A lysine projects from a helix of cytochrome c from Pseudomonadota, with several side chains of a nanobody gathered around it. This cytochrome is the target, and the 123-residue nanobody is the binder. All structures and outcomes here are computed, and none has been confirmed by experiment.

Target sequence: MQKTTLISLLVAAVLLSACSDRVKDTHPQQLVSKRQAIFKKFTKTLEPMGLVARERQDYVKSDFMASALALQELSQQPWAYFTADGNYPPTRAKPEVWSQAGEFKQAQNNYLASVEKLVQLSGRADLPTIRASVEAVQKNCKSCHDQFRSDAPGG

Starting binder: QVQLVESGGGLAKPGGSLRLSCVATGTISDLNIMGWYRQAPGKDRELVAEINFLGDPKYADSVKGRFTISRDDAKNAVYLQMSDLKSEDTAVYYCNIDEGFVPRRSGGPYDYWGQGTRVTVSS

Predicted structure:
């Protein structure tokens, strides 16, 4: 029973890995997979704040503040996974992350500052102010991605 | 003035494929969400897929695994690759671009809609 359950879990994991013709992360520390998973959480956390800014979801100050704090916590996490040996398939990071490390650090700092500002405004600012703050965060996301992230896997 | 032009609709058999294209004319904000909605006869318009300005997609449950959305910012274009088509996919498909992060202007919406392209799936 215990062995059968373990075998079933391993088969399920293999099937999930095979769902997307994507290159697997075979690095011993899985640097690419770890940072990609964290950036996916950024998007999931930012999306409801974007809906509030778009007036597609009600602005509830306490809920918005909780989302902003969650984003701030997540925003500290991916940078440790950009070590010198972190440029390997299936990365979508451009070589400029390493060859222009100063610019990458500056983009990181600009993003983090915009998240800090968002948190400072959360729970107390009105909707127009929150909208501008969300836009600033999103502009920093796009600016970094345009410079340092390739388009699609395999591209 | 922004206009969205859809193309790529038509008749398909069950299990077939179609590729929808939508191109925006004019100037739009790069902080947008591009999407495809559909409306079957007698039903409300529903989201099919959207893709944010970072290239991250979101799909309705009914199309996950069968449809793929993508965007080309240089062309102001969004695409929907539809595979494994089913009769329930029959609808008019509308392109949408949402610039909701721009302050509302007097008198105008801050999202844009195409005129629609018909998709019919029948044996």
């Amino acid at each position: 029973m215990q062995k059968t359950t373990l075998i079933s879990l391993l088969v399920a994991a293999v099937l999930l890995s095979a769902c997307s013709d994507r290159v697997k992360d075979t690095h011993p520390q899985q640097l690419v997979s770890k940072r990609q998973a964290i950036f996916k959480k950024f998007t999931k956390t930012l999306e409801p704040m974007g809906l509030v800014a778009r007036e597609r979801q009600d602005y509830v100050k306490s809920d918005f503040m909780a989302s902003a704090l969650a984003l701030q916590e997540l925003s500290q996490q991916p940078w440790a996974y950009f070590t010198a040996d972190g440029n390997y398939p299936p990365t979508r990071a451009k070589p400029e992350v390493w060859s222009q490390a100063g610019e990458f650090k500056q983009a990181q700092n600009n993003y983090l500052a915009s998240v800090e500002k968002l948190v400072q405004l959360s729970g107390r600012a009105d909707l127009p102010t929150i909208r501008a703050s969300v836009e600033a965060v999103q502009k920093n996301c796009k600016s970094c991605h345009d410079q340092f992230r390739s388009d699609a896997p395999g591209g | 003035q922004v206009q969205l032009v859809e193309s790529g609709g038509g008749l398909a058999k069950p299990g077939g494929s179609l590729r929808l294209s939508c191109v925006a004319t004019g100037t739009i904000s790069d902080l947008n969400i591009m999407g495809w909605y559909r409306q079957a006869p007698g039903k409300d318009r529903e989201l099919v897929a959207e893709i944010n300005f970072l290239g991250d997609p979101k799909y309705a449950d009914s199309v996950k695994g069968r449809f793929t959305i993508s965007r080309d910012d240089a062309k102001n274009a969004v695409y929907l690759q539809m595979s494994d088509l089913k009769s329930e996919d029959t609808a008019v498909y509308y392109c949408n671009i949402d610039e909701g992060f721009v302050p509302r202007r007097s008198g105008g919406p801050y999202d844009y809609w195409g005129q629609g392209t018909r998709v019919t799936v029948s044996s």

Numbering runs sequentially along each chain and follows no antibody scheme. The lysine is the target's K142, and the site also takes in its R54, E55 and R56. Each candidate makes one edit to the incumbent, the best design so far, and is compared with it.

Does V to R at position 102 make the binder stick better to the target?

Prediction: Yes, binding improves, and this candidate becomes the incumbent. Neither side chain at this CDR3 position holds a steady target contact. The neighbouring binder residue F101 gains packing against the target's V134 and E135, so the benefit may be indirect.

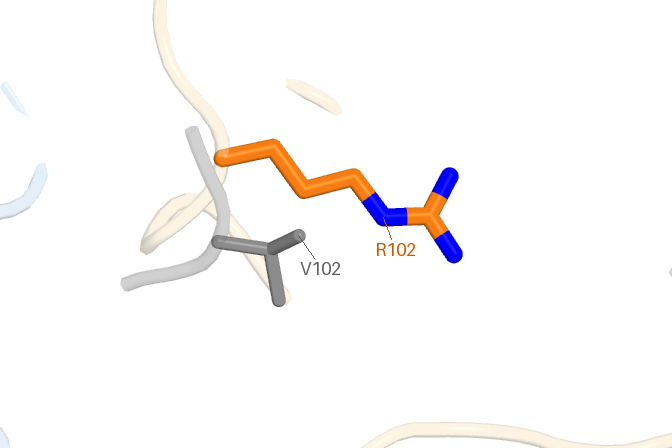
V to R at position 102, with the old side chain gray, the new one orange and no target residue (blue in these close-ups) near enough to draw. The close-ups each come from a single predicted structure, whose polar contacts are dashed; the discussion ignores those that don't recur across predictions.

Does the candidate with R to Y at position 104 bind more strongly?

Prediction: No, it appears to bind more weakly. In CDR3, R104 forms a salt bridge with the target's E55 and hydrogen bonds to the backbone of its R54 and E55. Tyrosine keeps only packing against E55, and the lost polar contacts may account for the decline.

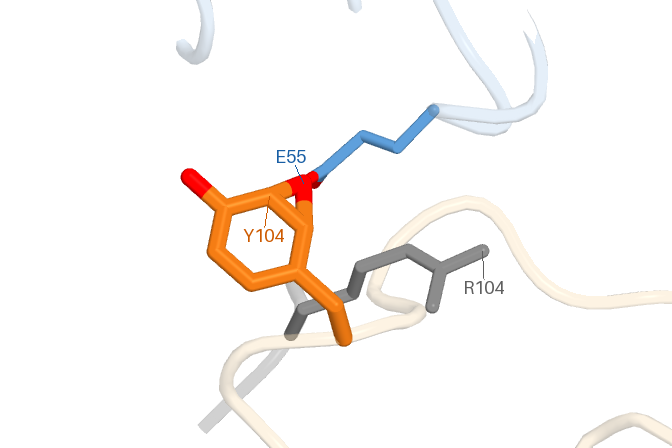
R to Y at position 104, beside the target's E55.

Is D to F at position 30 bad news for binding?

Prediction: Yes, very bad news. D30, in CDR1, rests against the target's K142. With phenylalanine there, no reliable pose emerges. A bulky, uncharged ring probably suits this lysine less well than a small acid does.

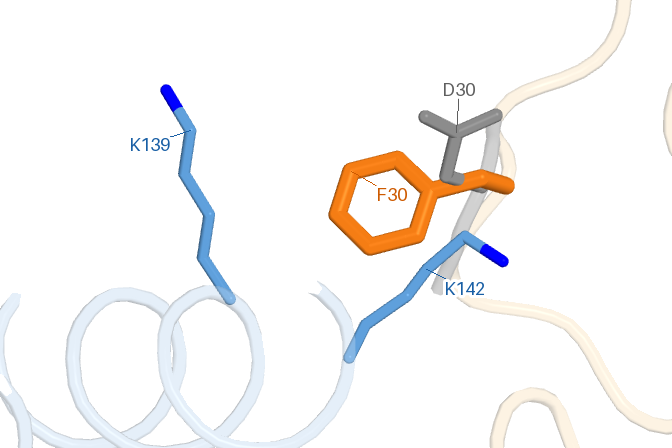
D to F at position 30, with the target's K139 and K142.

What is the binding outcome of D to S at position 98?

Prediction: A reduction. D98, in CDR3, makes salt bridges with the target's R54 and R56, whereas serine offers only a hydrogen bond to R56. A neutral hydroxyl seems a poor substitute for a negative charge beside these arginines.

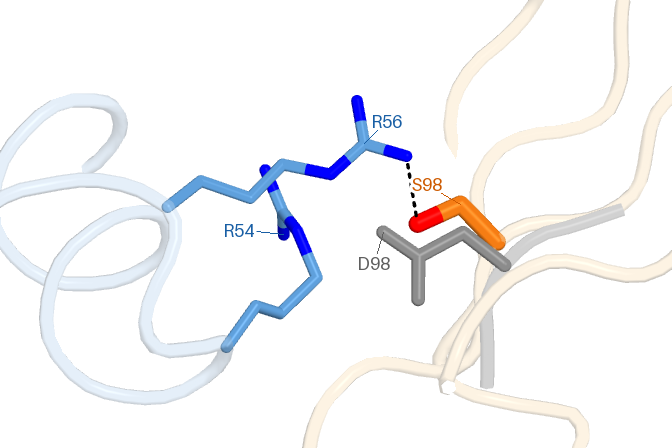
D to S at position 98, with the target's R54 and R56.

Could L to W at position 54 give the binder a tighter hold?

Prediction: No, a far looser hold. The binder's L54, in CDR2, nestles against the target's C141, K142 and H145, and its backbone hydrogen bonds to R149. The tryptophan candidate cannot be placed with confidence, perhaps because its double ring is too large for the space.

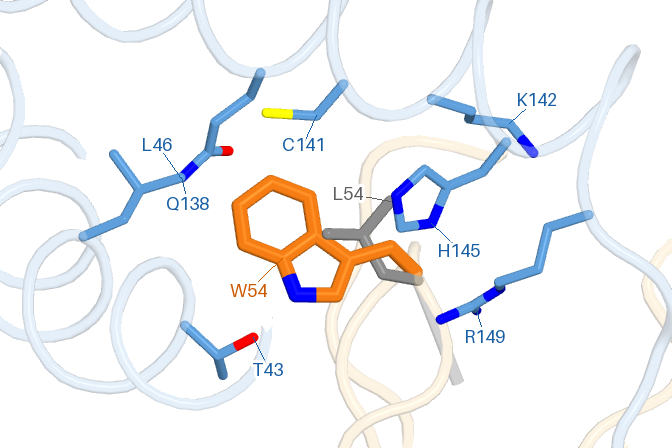
L to W at position 54, overlaid on the earlier pose among target residues including C141, K142 and H145.

Does E to G at position 99 help the binder stick?

Prediction: Yes, binding improves, and the edit is carried forward. E99, in CDR3, only grazes the target's R54, and glycine makes no lasting contact. The contacts do not explain the gain, though glycine may let the loop settle differently.

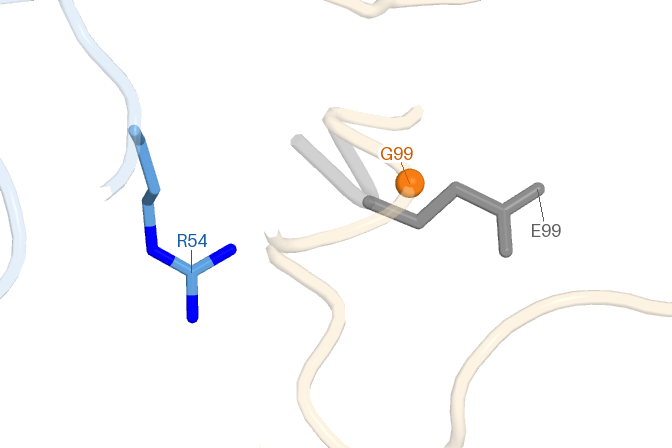
E to G at position 99, near the target's R54.

Does F to D at position 53 produce a stronger binder?

Prediction: No, it appears far weaker. The binder's F53, in CDR2, lies against the target's Q138 and K142, and aspartate leaves the pose uncertain. Even beside a lysine, a charge apparently cannot replace this nonpolar surface.

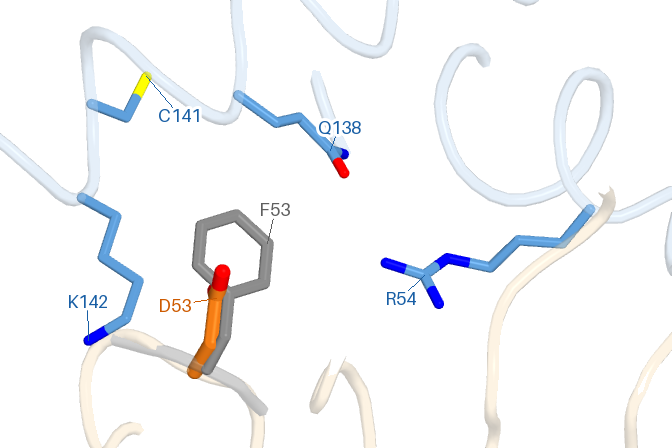
F to D at position 53, overlaid on the earlier pose near the target's Q138 and K142.

Is R to G at position 104 bad news for the binder?

Prediction: Neither good nor bad, so the incumbent stays. In the current incumbent, R104 no longer touches the target consistently, and neither does glycine. The earlier tyrosine edit replaced an arginine that was engaged, so a residue's value may depend on the loop around it.

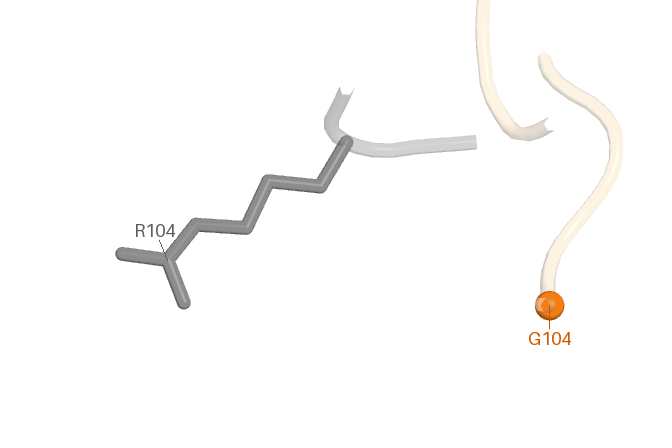
R to G at position 104, with no target residue near enough to draw.

What does L to I at position 31 do to binding?

Prediction: A large reduction. L31, in CDR1, fits against the target's E135, Q138, K139 and K142, with a backbone hydrogen bond to its R54. Isoleucine yields no dependable pose. It is the same size but branches closer to the backbone, which suggests that shape matters here.

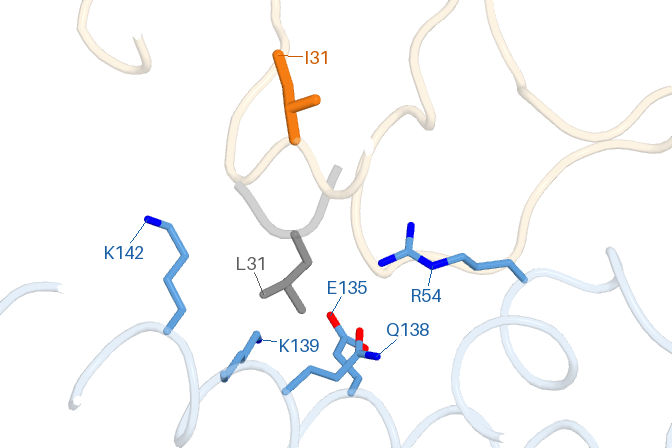
L to I at position 31, overlaid on the earlier pose by the target's E135, Q138, K139 and K142.

Could P to I at position 103 tighten the binder's hold?

Prediction: Yes, a tighter hold, making this the new incumbent. Proline merely brushes the target's E55, while isoleucine packs against its R54, E55 and R131. Further along CDR3, G108 gains a backbone hydrogen bond to E55, and P109 meets the target's E55 and R56. This broader contact seems to outweigh the losses, which include the salt bridge from the binder's D98 to R54.

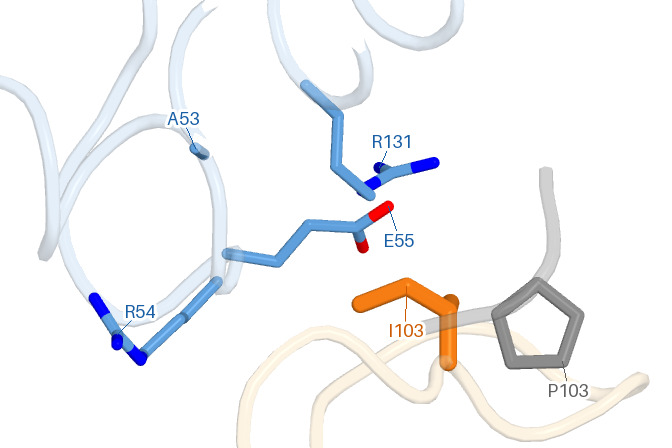
P to I at position 103, with the target's A53, R54, E55 and R131.

Does L to F at position 54 make the binder stick better?

Prediction: No, binding is much worse. Phenylalanine still touches the target's C141 and H145 and reaches its T43, but gives up the packing on K142 and the backbone hydrogen bond to R149. Taken with tryptophan, this suggests that aromatic rings fit poorly here.

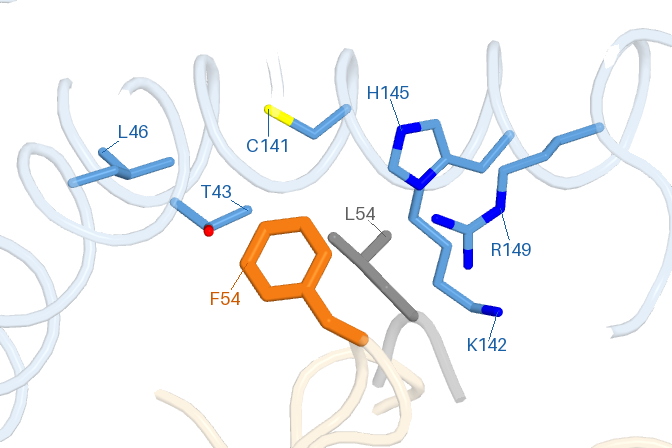
L to F at position 54, among target residues including T43, C141, K142, H145 and R149.

Does the candidate with D to V at position 30 bind more strongly?

Prediction: No, it appears much weaker. Valine packs against the target's K142 as aspartate does, but carries no charge. Far along the chain, the binder's I103 and G108 also lose contacts with the target's E55.

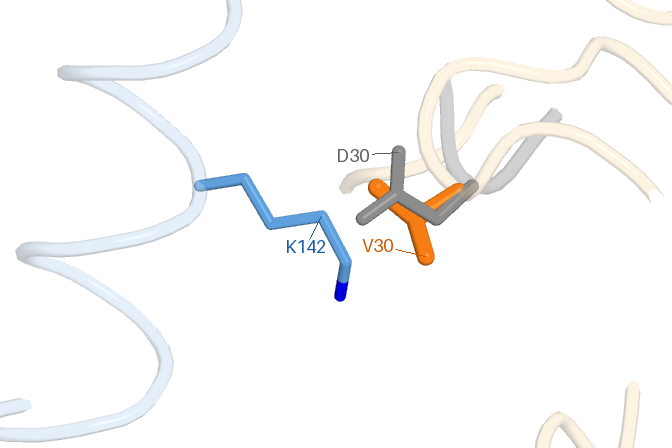
D to V at position 30, beside the target's K142.

Is D to N at position 30 bad news for binding?

Prediction: Yes, very bad news. Asparagine nearly matches aspartate in shape and still touches the target's K142, yet the binder's G108 and P109 let go of the target's E55. All three neutral replacements fare badly, which points to the negative charge, although D30 itself shows no salt bridge.

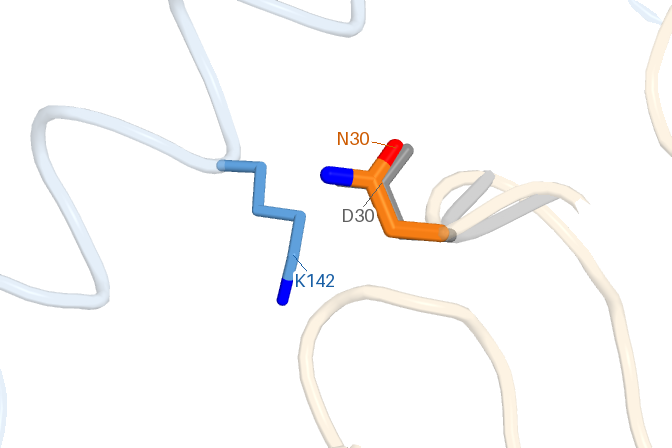
D to N at position 30, beside the target's K142.

What is the binding outcome of Y to D at position 59?

Prediction: No meaningful shift, and the edit is not kept. Neither residue at this CDR2 position stays in contact with the target, which probably explains why so different a side chain is tolerated.

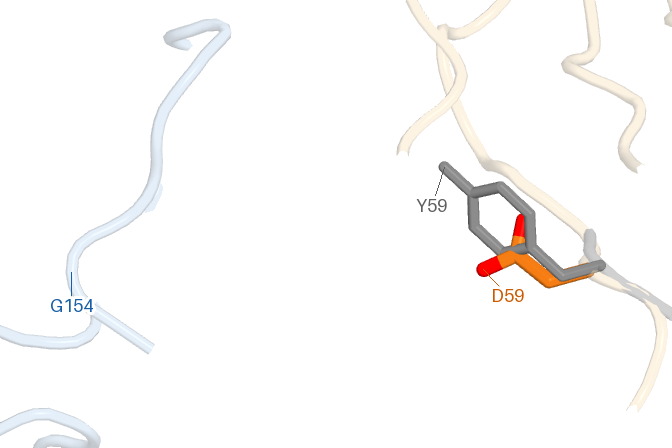
Y to D at position 59, with the target's G154.

Could F to W at position 101 give a tighter hold?

Prediction: No, a much looser one. F101, in CDR3, sits among the target's A53, R54, R131, V134, E135 and Q138. Tryptophan retains only R131, and the pose shifts. The larger ring probably cannot occupy the same hollow.

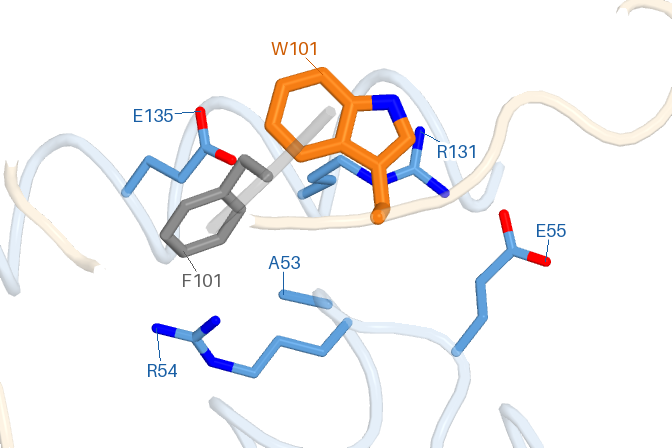
F to W at position 101, with the target's A53, R54, E55, R131 and E135.

Does F to L at position 53 help the binder stick?

Prediction: No, binding stays roughly where it was, and the incumbent stands. Leucine preserves the packing against the target's Q138 and K142 and adds a backbone hydrogen bond to K142. Set beside the aspartate result, this implies a need for nonpolar bulk, which does not have to be aromatic.

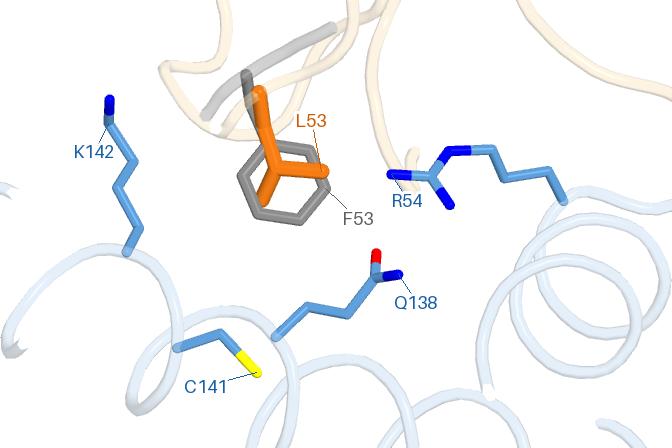
F to L at position 53, near the target's Q138 and K142.

Does F to Y at position 101 produce a stronger binder?

Prediction: No, it appears far weaker. Tyrosine keeps most of the packing and hydrogen bonds to the target's Q138, but loses its V134. Meanwhile the binder's I103 comes away from the target's R54, E55 and R131. Even one added hydroxyl seems to disturb the loop's fit.

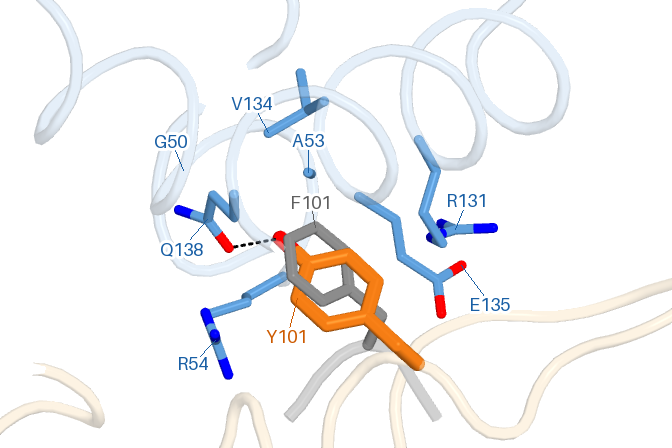
F to Y at position 101, among target residues including R54, R131, V134 and Q138.

The best design carries three CDR3 edits: V to R at position 102, E to G at position 99 and P to I at position 103. It is predicted to bind far better than the starting binder, with a confidently modelled interface.

Final binder: QVQLVESGGGLAKPGGSLRLSCVATGTISDLNIMGWYRQAPGKDRELVAEINFLGDPKYADSVKGRFTISRDDAKNAVYLQMSDLKSEDTAVYYCNIDGGFRIRRSGGPYDYWGQGTRVTVSS

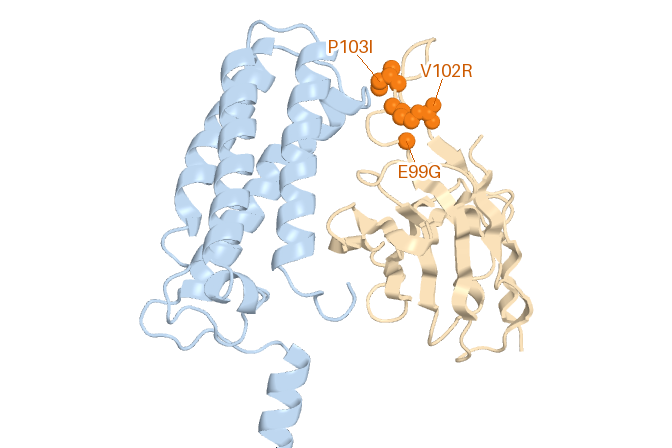
The final complex, with the target pale blue, the binder pale orange and the side chains that differ from the start as orange spheres.

Around the target's K142, the predictions favor a binder with aspartate at position 30, leucine at 31 and 54, and phenylalanine or leucine at 53. Around the target's R54, R56 and R131, they favor phenylalanine at binder position 101, isoleucine at 103 and aspartate at 98, helped by glycine at 99 and arginine at 102, neither of which makes steady contact. Salt bridges from the binder's D56, K58, D73 and D111 to the target's R149, E47, K142 and R56, respectively, add to the modelled interface, though no candidate tests them.

The predictions argue against removing the charge at binder position 30 or 98, and against isoleucine at 31, aspartate at 53, aromatic rings at 54, larger rings at 101 and tyrosine at 104. This target appears to want closely fitted nonpolar side chains, bordered by acids that face its lysine and arginines.